# Fitting a nanobody to a sponge RMI1 OB-fold protein

One lysine on a target helix stands out at this site: in the starting model, three nanobody side chains rest against it and a fourth pairs with its charge. The target is the RecQ-mediated genome instability protein 1 C-terminal OB-fold domain-containing protein of Amphimedon queenslandica. Every structure and effect on binding here is a computed judgment of a predicted interface, with nothing measured.

Target: MLISINELKSLLRTHKAPPTVYVKATILRLNGSLSPDRGVWYLQVTIADGTGEMPAVLGNAPLEILIGINARGFYSVPRTQGEEGLRKCKEILSRLHCVMELTITNEPTITRLLDV

Starting nanobody: QVQLVESGGGLVQAGGSLRLSCAASGSTSSFLDTGWYRQAPGKQRELVATIDSDGITNYADSVKGRFTISRDNAKNTVYLQMNSLKPEDTAVYYCRHWGLKRNTLSMYWGQGTQVTVSS

A model of the two together, with the target as the first chain:
Amino acid sequence: MLISINELKSLLRTHKAPPTVYVKATILRLNGSLSPDRGVWYLQVTIADGTGEMPAVLGNAPLEILIGINARGFYSVPRTQGEEGLRKCKEILSRLHCVMELTITNEPTITRLLDV
Amino acid sequence: QVQLVESGGGLVQAGGSLRLSCAASGSTSSFLDTGWYRQAPGKQRELVATIDSDGITNYADSVKGRFTISRDNAKNTVYLQMNSLKPEDTAVYYCRHWGLKRNTLSMYWGQGTQVTVSS
């Protein structure tokens, strides 16, 4: 179900959000930083569309795709490859405007980025 | 921790010029790029100009030929020269910095500086 951020926030307030929703949005800001040191990719973000903004977590699976390296193996690749993966991820996040699959749990989590 | 401070905003008549500065202070990150964005009341924040670590620039169509982004690496400062200003350029202008240090990617925003262009 593809909805606006404003509609999703309303569904969350009333406890009516389905387990999975889709929003078309950008990444407005990072509420944390992105590091391999946890052994899993995890990034708190604010996503936005024309109707509003909301916090979400950019999950491990989409980040592995953007970076091209899983977090556990990050220090096993050459340093320049790791840095290039993070630079490519930054390039994509900077211009990202796509449909995002959100899994609704305790924190809305972006589990897929479509047409990236 | 990096802190960005914008300055140089103010009130100017249409056709005038302003130069904005974005000075970075604190623990420095590896500089990847810096951008200027603007937000008018009731509108979404929009890209104005970017400059990357190689000095490659990009501009929104609405400001091409009037605005110039530049960087002084010695001062850790990025500038936005705004010429031939129009009332439509009225907005809060923000700088944004992407940094990469110790395999950690971060994004920083400044607090913003108001630009008001009167007719």

Numbering is sequential along each chain, not by an antibody scheme. That lysine is target Lys90, surrounded by binder Leu32 and Asp33 from CDR1 and Trp98 and Leu105 from CDR3. CDR3 also follows the target loop from Ser33 to Pro36. Each variant is made from the current lead and compared with it.

## CDR3 along the target loop

Applied to the starting binder, Asn103→Ser + Leu105→Phe is predicted to be highly detrimental to binding. Binder Asn103 originally rests on target Pro36 and Phe74, while Leu105 contacts target Leu34 and Lys90 and shares a backbone hydrogen bond with Leu34. The variant cannot be placed reliably, so crowding by the ring is only a guess.

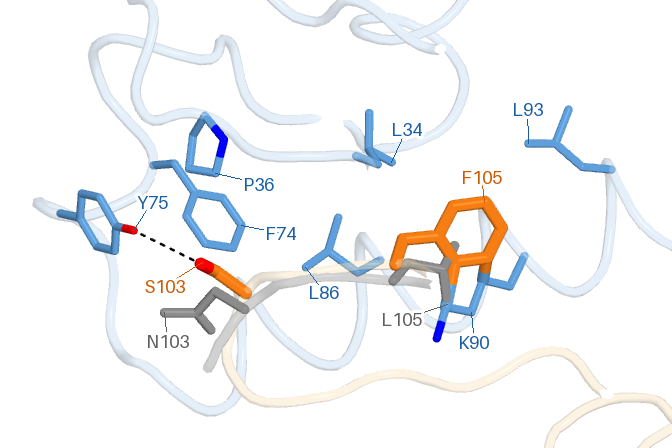
Asn103→Ser + Leu105→Phe near target Leu34, Pro36, Phe74 and Lys90, with old side chains gray, new ones orange and target residues blue. These views use one predicted model apiece and draw its polar contacts as dashes; the description keeps to bonds found in a majority of the models.

After Gly55→Asp + Thr104→Arg, the binder is expected to gain affinity, and it becomes the current lead. Binder Thr104 leans on target Ser35, whereas the longer arginine lies against target Ser33 and hydrogen-bonds to it. Binder position 55, in CDR2, has no consistent contact either way, so arginine is the likelier contributor, though the edits are not separated.

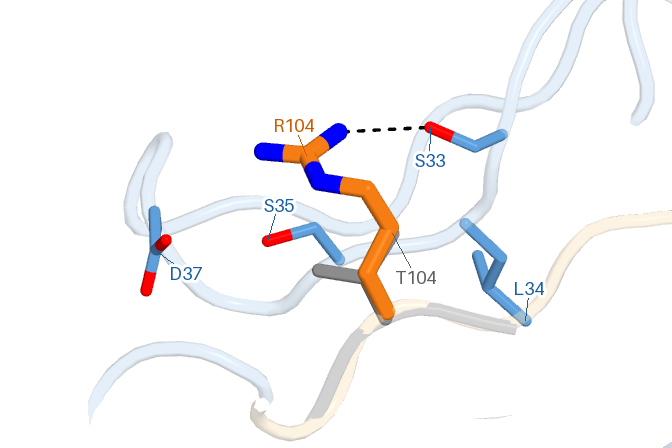
Thr104→Arg beside target Ser33, Leu34, Ser35 and Asp37.

Predicted affinity for the Leu105→Ile + Ser106→Gln variant goes down sharply. No dependable complex emerges. Since binder Ser106 only grazes target Ser33, I suspect isoleucine, whose branch close to the backbone could disturb the pairing with target Leu34, but glutamine may share the blame.

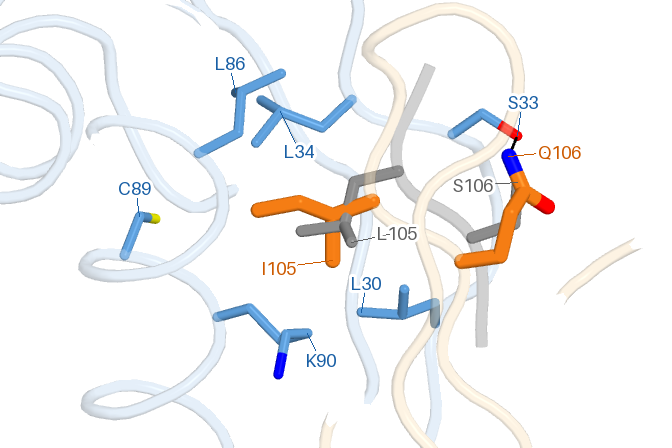
Leu105→Ile + Ser106→Gln near target Leu30, Ser33, Leu34 and Lys90.

## CDR3 between helix and loop

I'd call Arg96→Tyr + Leu100→Phe a heavy loser for predicted binding. In the current lead, Arg96 just reaches target Ser94, and Leu100 makes a hydrophobic contact with target Leu86. Two aromatic rings may be too bulky here, although the variant's position is too uncertain to tell.

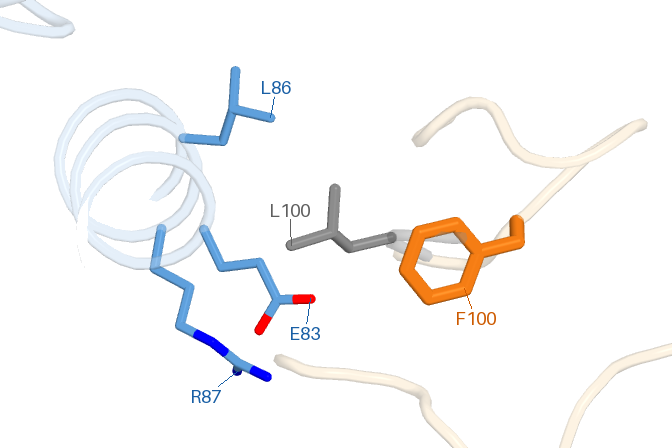
Leu100→Phe, overlaid on the earlier design's pose, by target Glu83, Leu86 and Arg87.

In the Arg104→Thr + Leu105→Trp variant, the modelled interaction is greatly weakened. It removes the arginine bonded to target Ser33, enlarges the side chain beside target Leu34 and Lys90, and finds no convincing fit. The starting binder docks with Thr104, which points toward tryptophan as the larger problem.

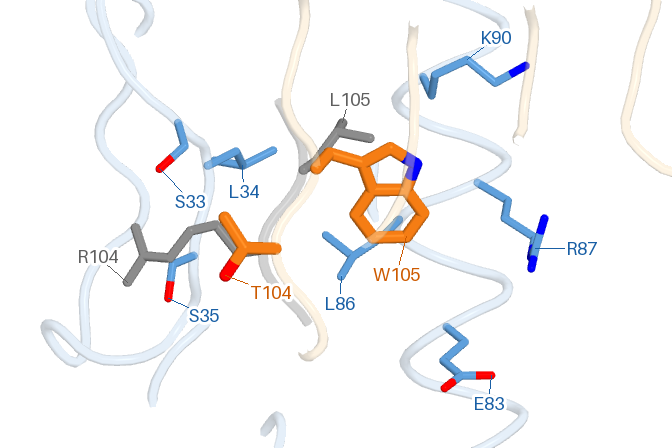
Arg104→Thr + Leu105→Trp, overlaid on the earlier design's pose, near target Ser33, Leu34, Ser35 and Lys90.

Under Asn103→Gly + Arg104→Ser, the interface is predicted to become much weaker. Both smaller residues merely skim the surface, giving up packing on target Pro36 and Phe74 and the arginine's bond to target Ser33. Binder Ser106 picks up a bond to that serine and Leu100 reaches target Glu83, apparently without compensating.

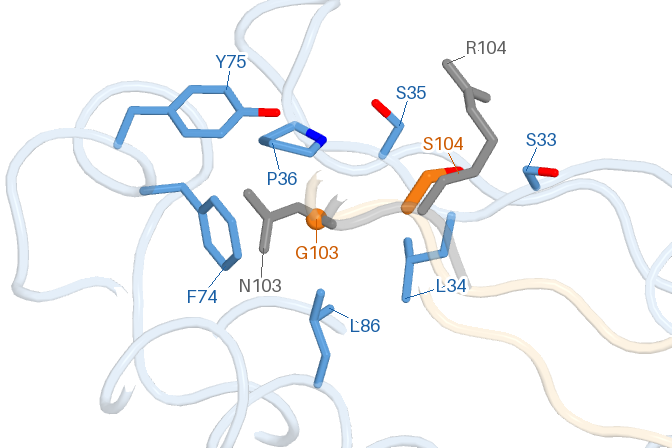
Asn103→Gly + Arg104→Ser beside target Ser33, Ser35, Pro36 and Phe74.

## Binder Ser106 and the surrounding loops

Applied to the current lead, Asn58→Leu + Ser106→Ile is predicted to harm binding severely. Binder Asn58 has no regular target partner and Ser106 only brushes target Ser33. Both polar residues turn hydrophobic and no trustworthy complex results, which those sparse contacts do not explain.

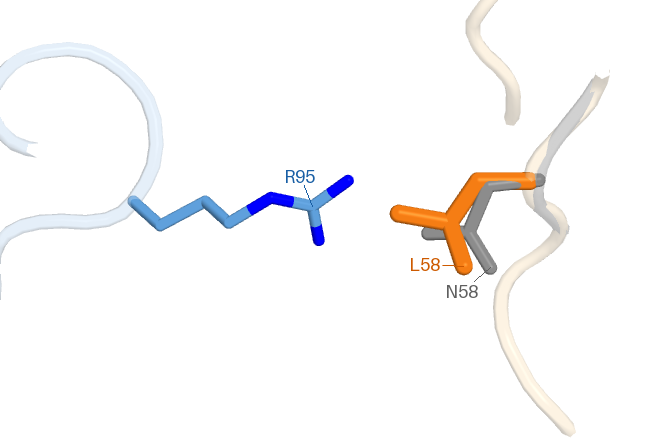
Asn58→Leu, overlaid on the earlier design's pose, with target Arg95.

After Arg96→Lys + Ser106→Gly, the binder shows a large loss in computed affinity. The lysine stays marginally in touch with target Ser94, and glycine grazes target Leu30 instead of Ser33. Binder Trp98 loses its hydrogen bond to target Ser94, perhaps a sign that CDR3 has loosened.

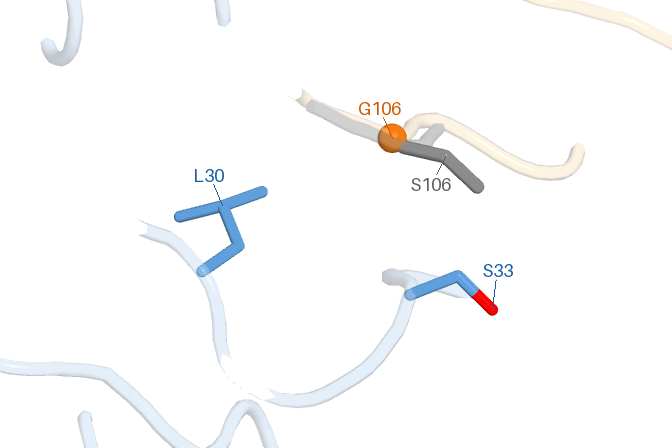
Ser106→Gly near target Leu30 and Ser33.

Predicted affinity for the Leu32→Ser + Ser106→Asn variant goes down. Binder Asn106 gains packing and a hydrogen bond with target Ser33, but Arg104 stops packing there. Binder Ser32 also loses leucine's contacts with target Arg87 and Lys90, whose long hydrocarbon stems plausibly suit a nonpolar partner.

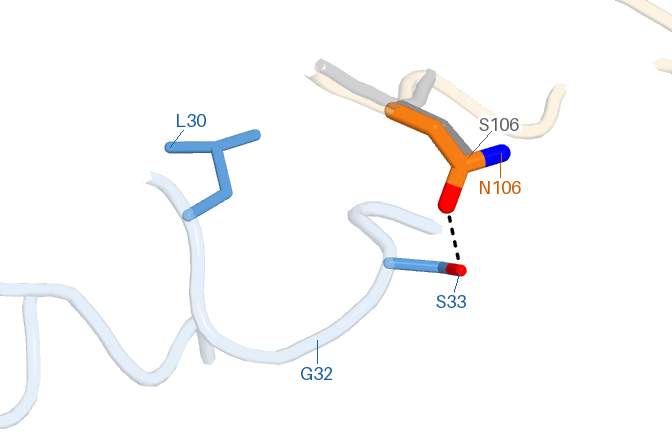
Ser106→Asn beside target Leu30, Gly32 and Ser33.

I'd call Leu32→Gly + Asn103→Gln a loser by a wide margin for predicted binding. Binder position 32 again lets go of the helix, and Gln103 keeps target Phe74 but not Pro36. Binder Arg104 moves its hydrogen bond to target Ser35 while Ser106 bonds to target Ser33. Added polar contacts seem a poor trade for the lost packing.

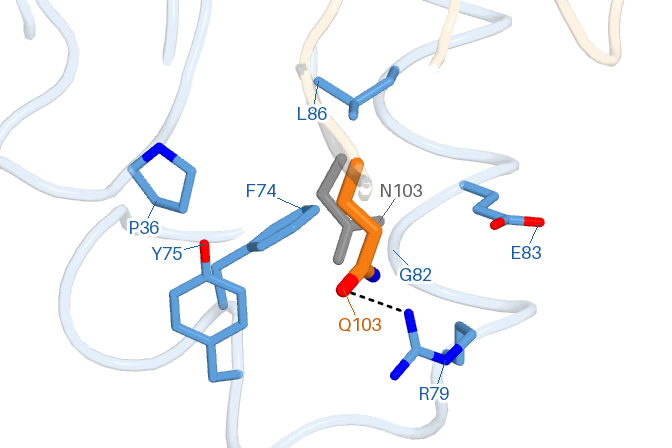
Asn103→Gln among target Pro36, Phe74, Tyr75 and Arg79.

In the Arg104→Lys + Ser106→Thr variant, the computed interaction is much weakened. The lysine lies along target Ser33 and Ser35 without arginine's hydrogen bond, while binder Thr106 bonds to Ser33. Arginine's broad, multi-donor head may fit this loop better, but such modest contact changes hardly explain the size of the drop.

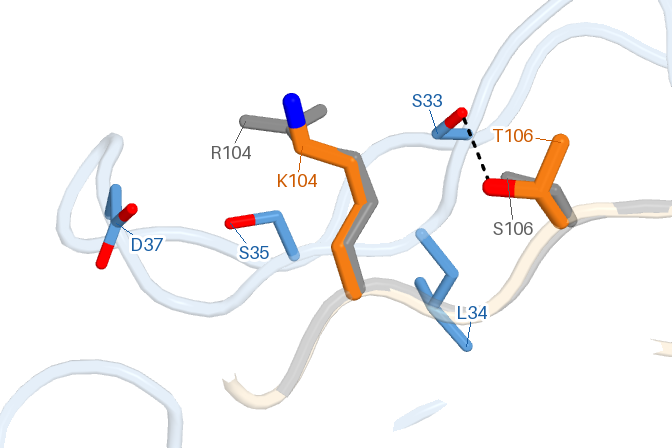
Arg104→Lys + Ser106→Thr beside target Ser33, Leu34, Ser35 and Asp37.

## CDR1 and the helical patch around target Phe74

Under Asp33→Glu + Asn103→Leu, the interface is expected to become stronger, and both edits join the current lead. Binder Glu33 keeps the salt bridge to target Lys90 and adds packing against it, though it remains near the like-charged target Glu91. Binder Leu103 leaves target Pro36 and spreads across Phe74, Tyr75, Arg79, Gly82 and Glu83, where rings and side-chain stems offer nonpolar surface. Either edit could drive the gain.

Meanwhile, binder Leu100 reaches target Glu83, and Arg104 switches its hydrogen bond from target Ser33 to Ser35. Binder Trp98 loses its bond to target Ser94, so that bond looks dispensable.

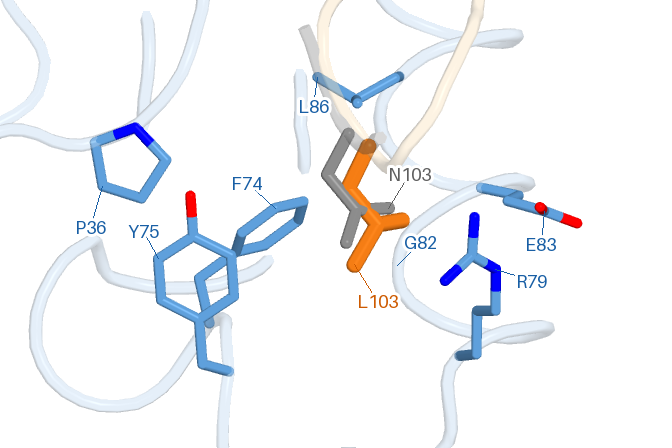
Asn103→Leu among target Phe74, Tyr75, Arg79, Gly82 and Glu83.

Applied to this binder, Thr34→Ser + Gly99→Gln is predicted to benefit binding, and both edits are carried forward. Neither position holds a target contact before or after. Elsewhere, framework Gln44 and Arg45 settle against target Asp49 and Leu28 respectively, and binder Ser106 bonds to target Ser33. I infer an indirect effect on loop shape or seating.

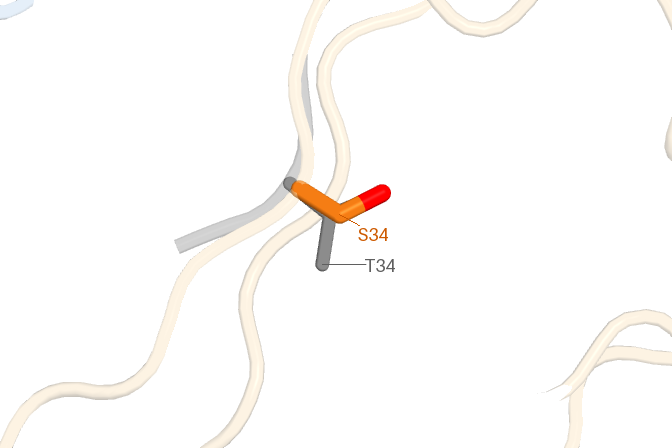
Binder Thr34→Ser, with no target residue near enough to draw.

After Arg102→Gly + Leu103→Arg, predicted affinity is about level with the current lead, which stays unchanged. Binder position 102 only grazes target Arg79 either way. Binder Arg103 retains leucine's partners except target Gly82, despite approaching the positive Arg79, and binder Trp109 adds contact with target Arg29. Arginine's long stem may stand in for leucine.

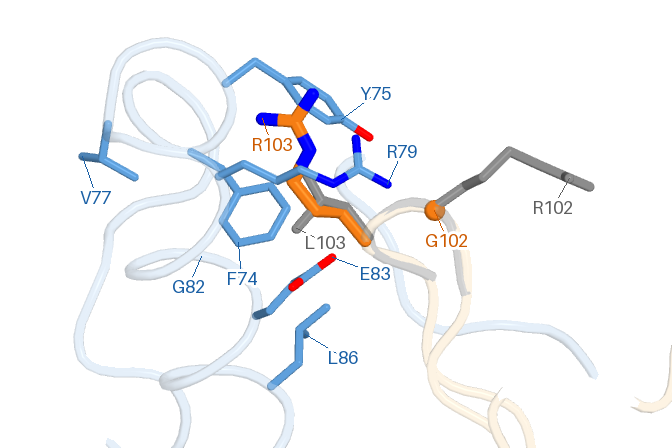
Arg102→Gly + Leu103→Arg near target Phe74, Tyr75, Arg79 and Glu83.

Predicted affinity for the Leu103→Gly + Arg104→Ser variant falls steeply. Packing on the helical patch and the bond to target Ser35 give way to glancing contacts, although binder Trp109 again gains target Arg29. As before, this pair of residues appears too short to cover the surface.

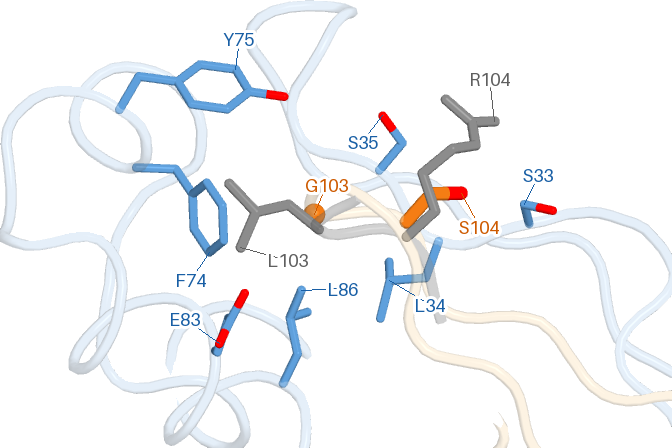
Leu103→Gly + Arg104→Ser near target Ser33, Ser35, Phe74 and Tyr75.

## Between target Leu34 and Lys90

I'd call Leu32→Pro + Leu105→Phe a major loser for modelled binding. Both binder leucines rest on target Lys90 in the current lead, and the variant has no reliable placement. Proline could distort CDR1, and phenylalanine may not fit beside target Leu34.

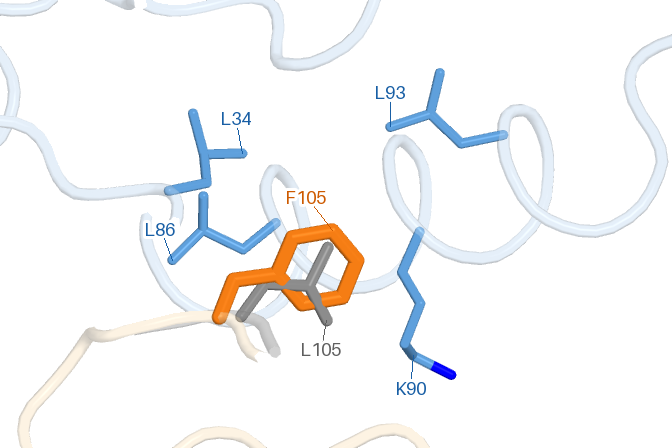
Leu105→Phe among target Leu34, Leu86, Lys90 and Leu93.

In the Arg104→Lys + Leu105→Trp variant, the predicted interaction is severely weakened. The edits replace the residues that hydrogen-bond to target Ser35 and Leu34, and the docking becomes uncertain. An oversized ring could push the backbones apart, but the lysine may contribute too.

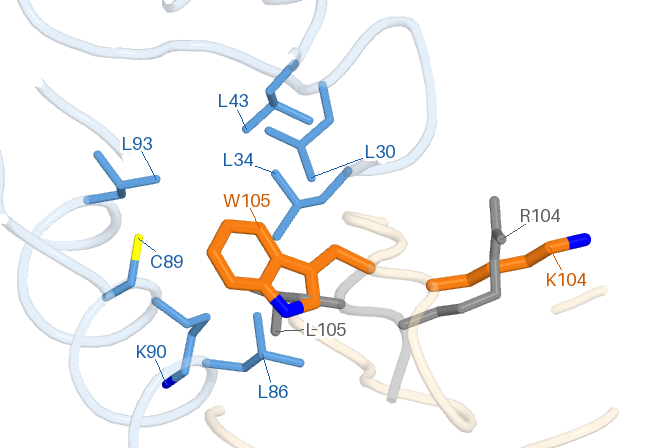
Arg104→Lys + Leu105→Trp near target Leu30, Leu34, Lys90 and Leu93.

## The whole interface

The best design, predicted to bind far better than the start, carries Asp33→Glu + Thr34→Ser + Gly55→Asp + Gly99→Gln + Asn103→Leu + Thr104→Arg. Its interface is modelled with confidence.

Final nanobody: QVQLVESGGGLVQAGGSLRLSCAASGSTSSFLESGWYRQAPGKQRELVATIDSDDITNYADSVKGRFTISRDNAKNTVYLQMNSLKPEDTAVYYCRHWQLKRLRLSMYWGQGTQVTVSS

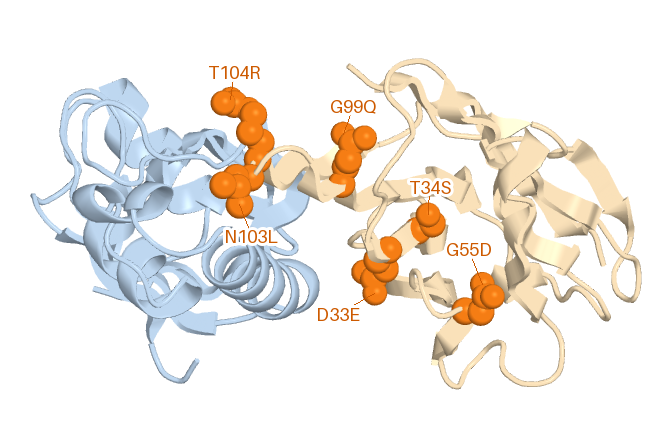
The final complex, with the target pale blue, the binder pale orange and side chains that differ from the start as orange spheres.

The predictions favor a binder that encloses target Lys90 with nonpolar Leu32, Trp98 and Leu105 and meets its charge with an acid at position 33. They also favor a substantial hydrocarbon portion at binder position 103, leucine or possibly arginine, for the patch around target Phe74, with binder Leu100 against target Leu86.

Along the target loop, the preferred arrangement has binder Arg104, the Leu105 backbone and Ser106 hydrogen-bonding to target Ser35, Leu34 and Ser33 respectively. Binder Met107 and Trp109 hold the target strand from Leu28 to Leu30, though neither is varied.

The predictions disfavor aromatic residues or isoleucine at binder position 105, shortening 103 and 104 together, and aromatics at both 96 and 100. Variants replacing binder Leu32, Arg104 or Ser106 also fare worse. Because every edit comes paired with another, treat each single-position preference as an inference.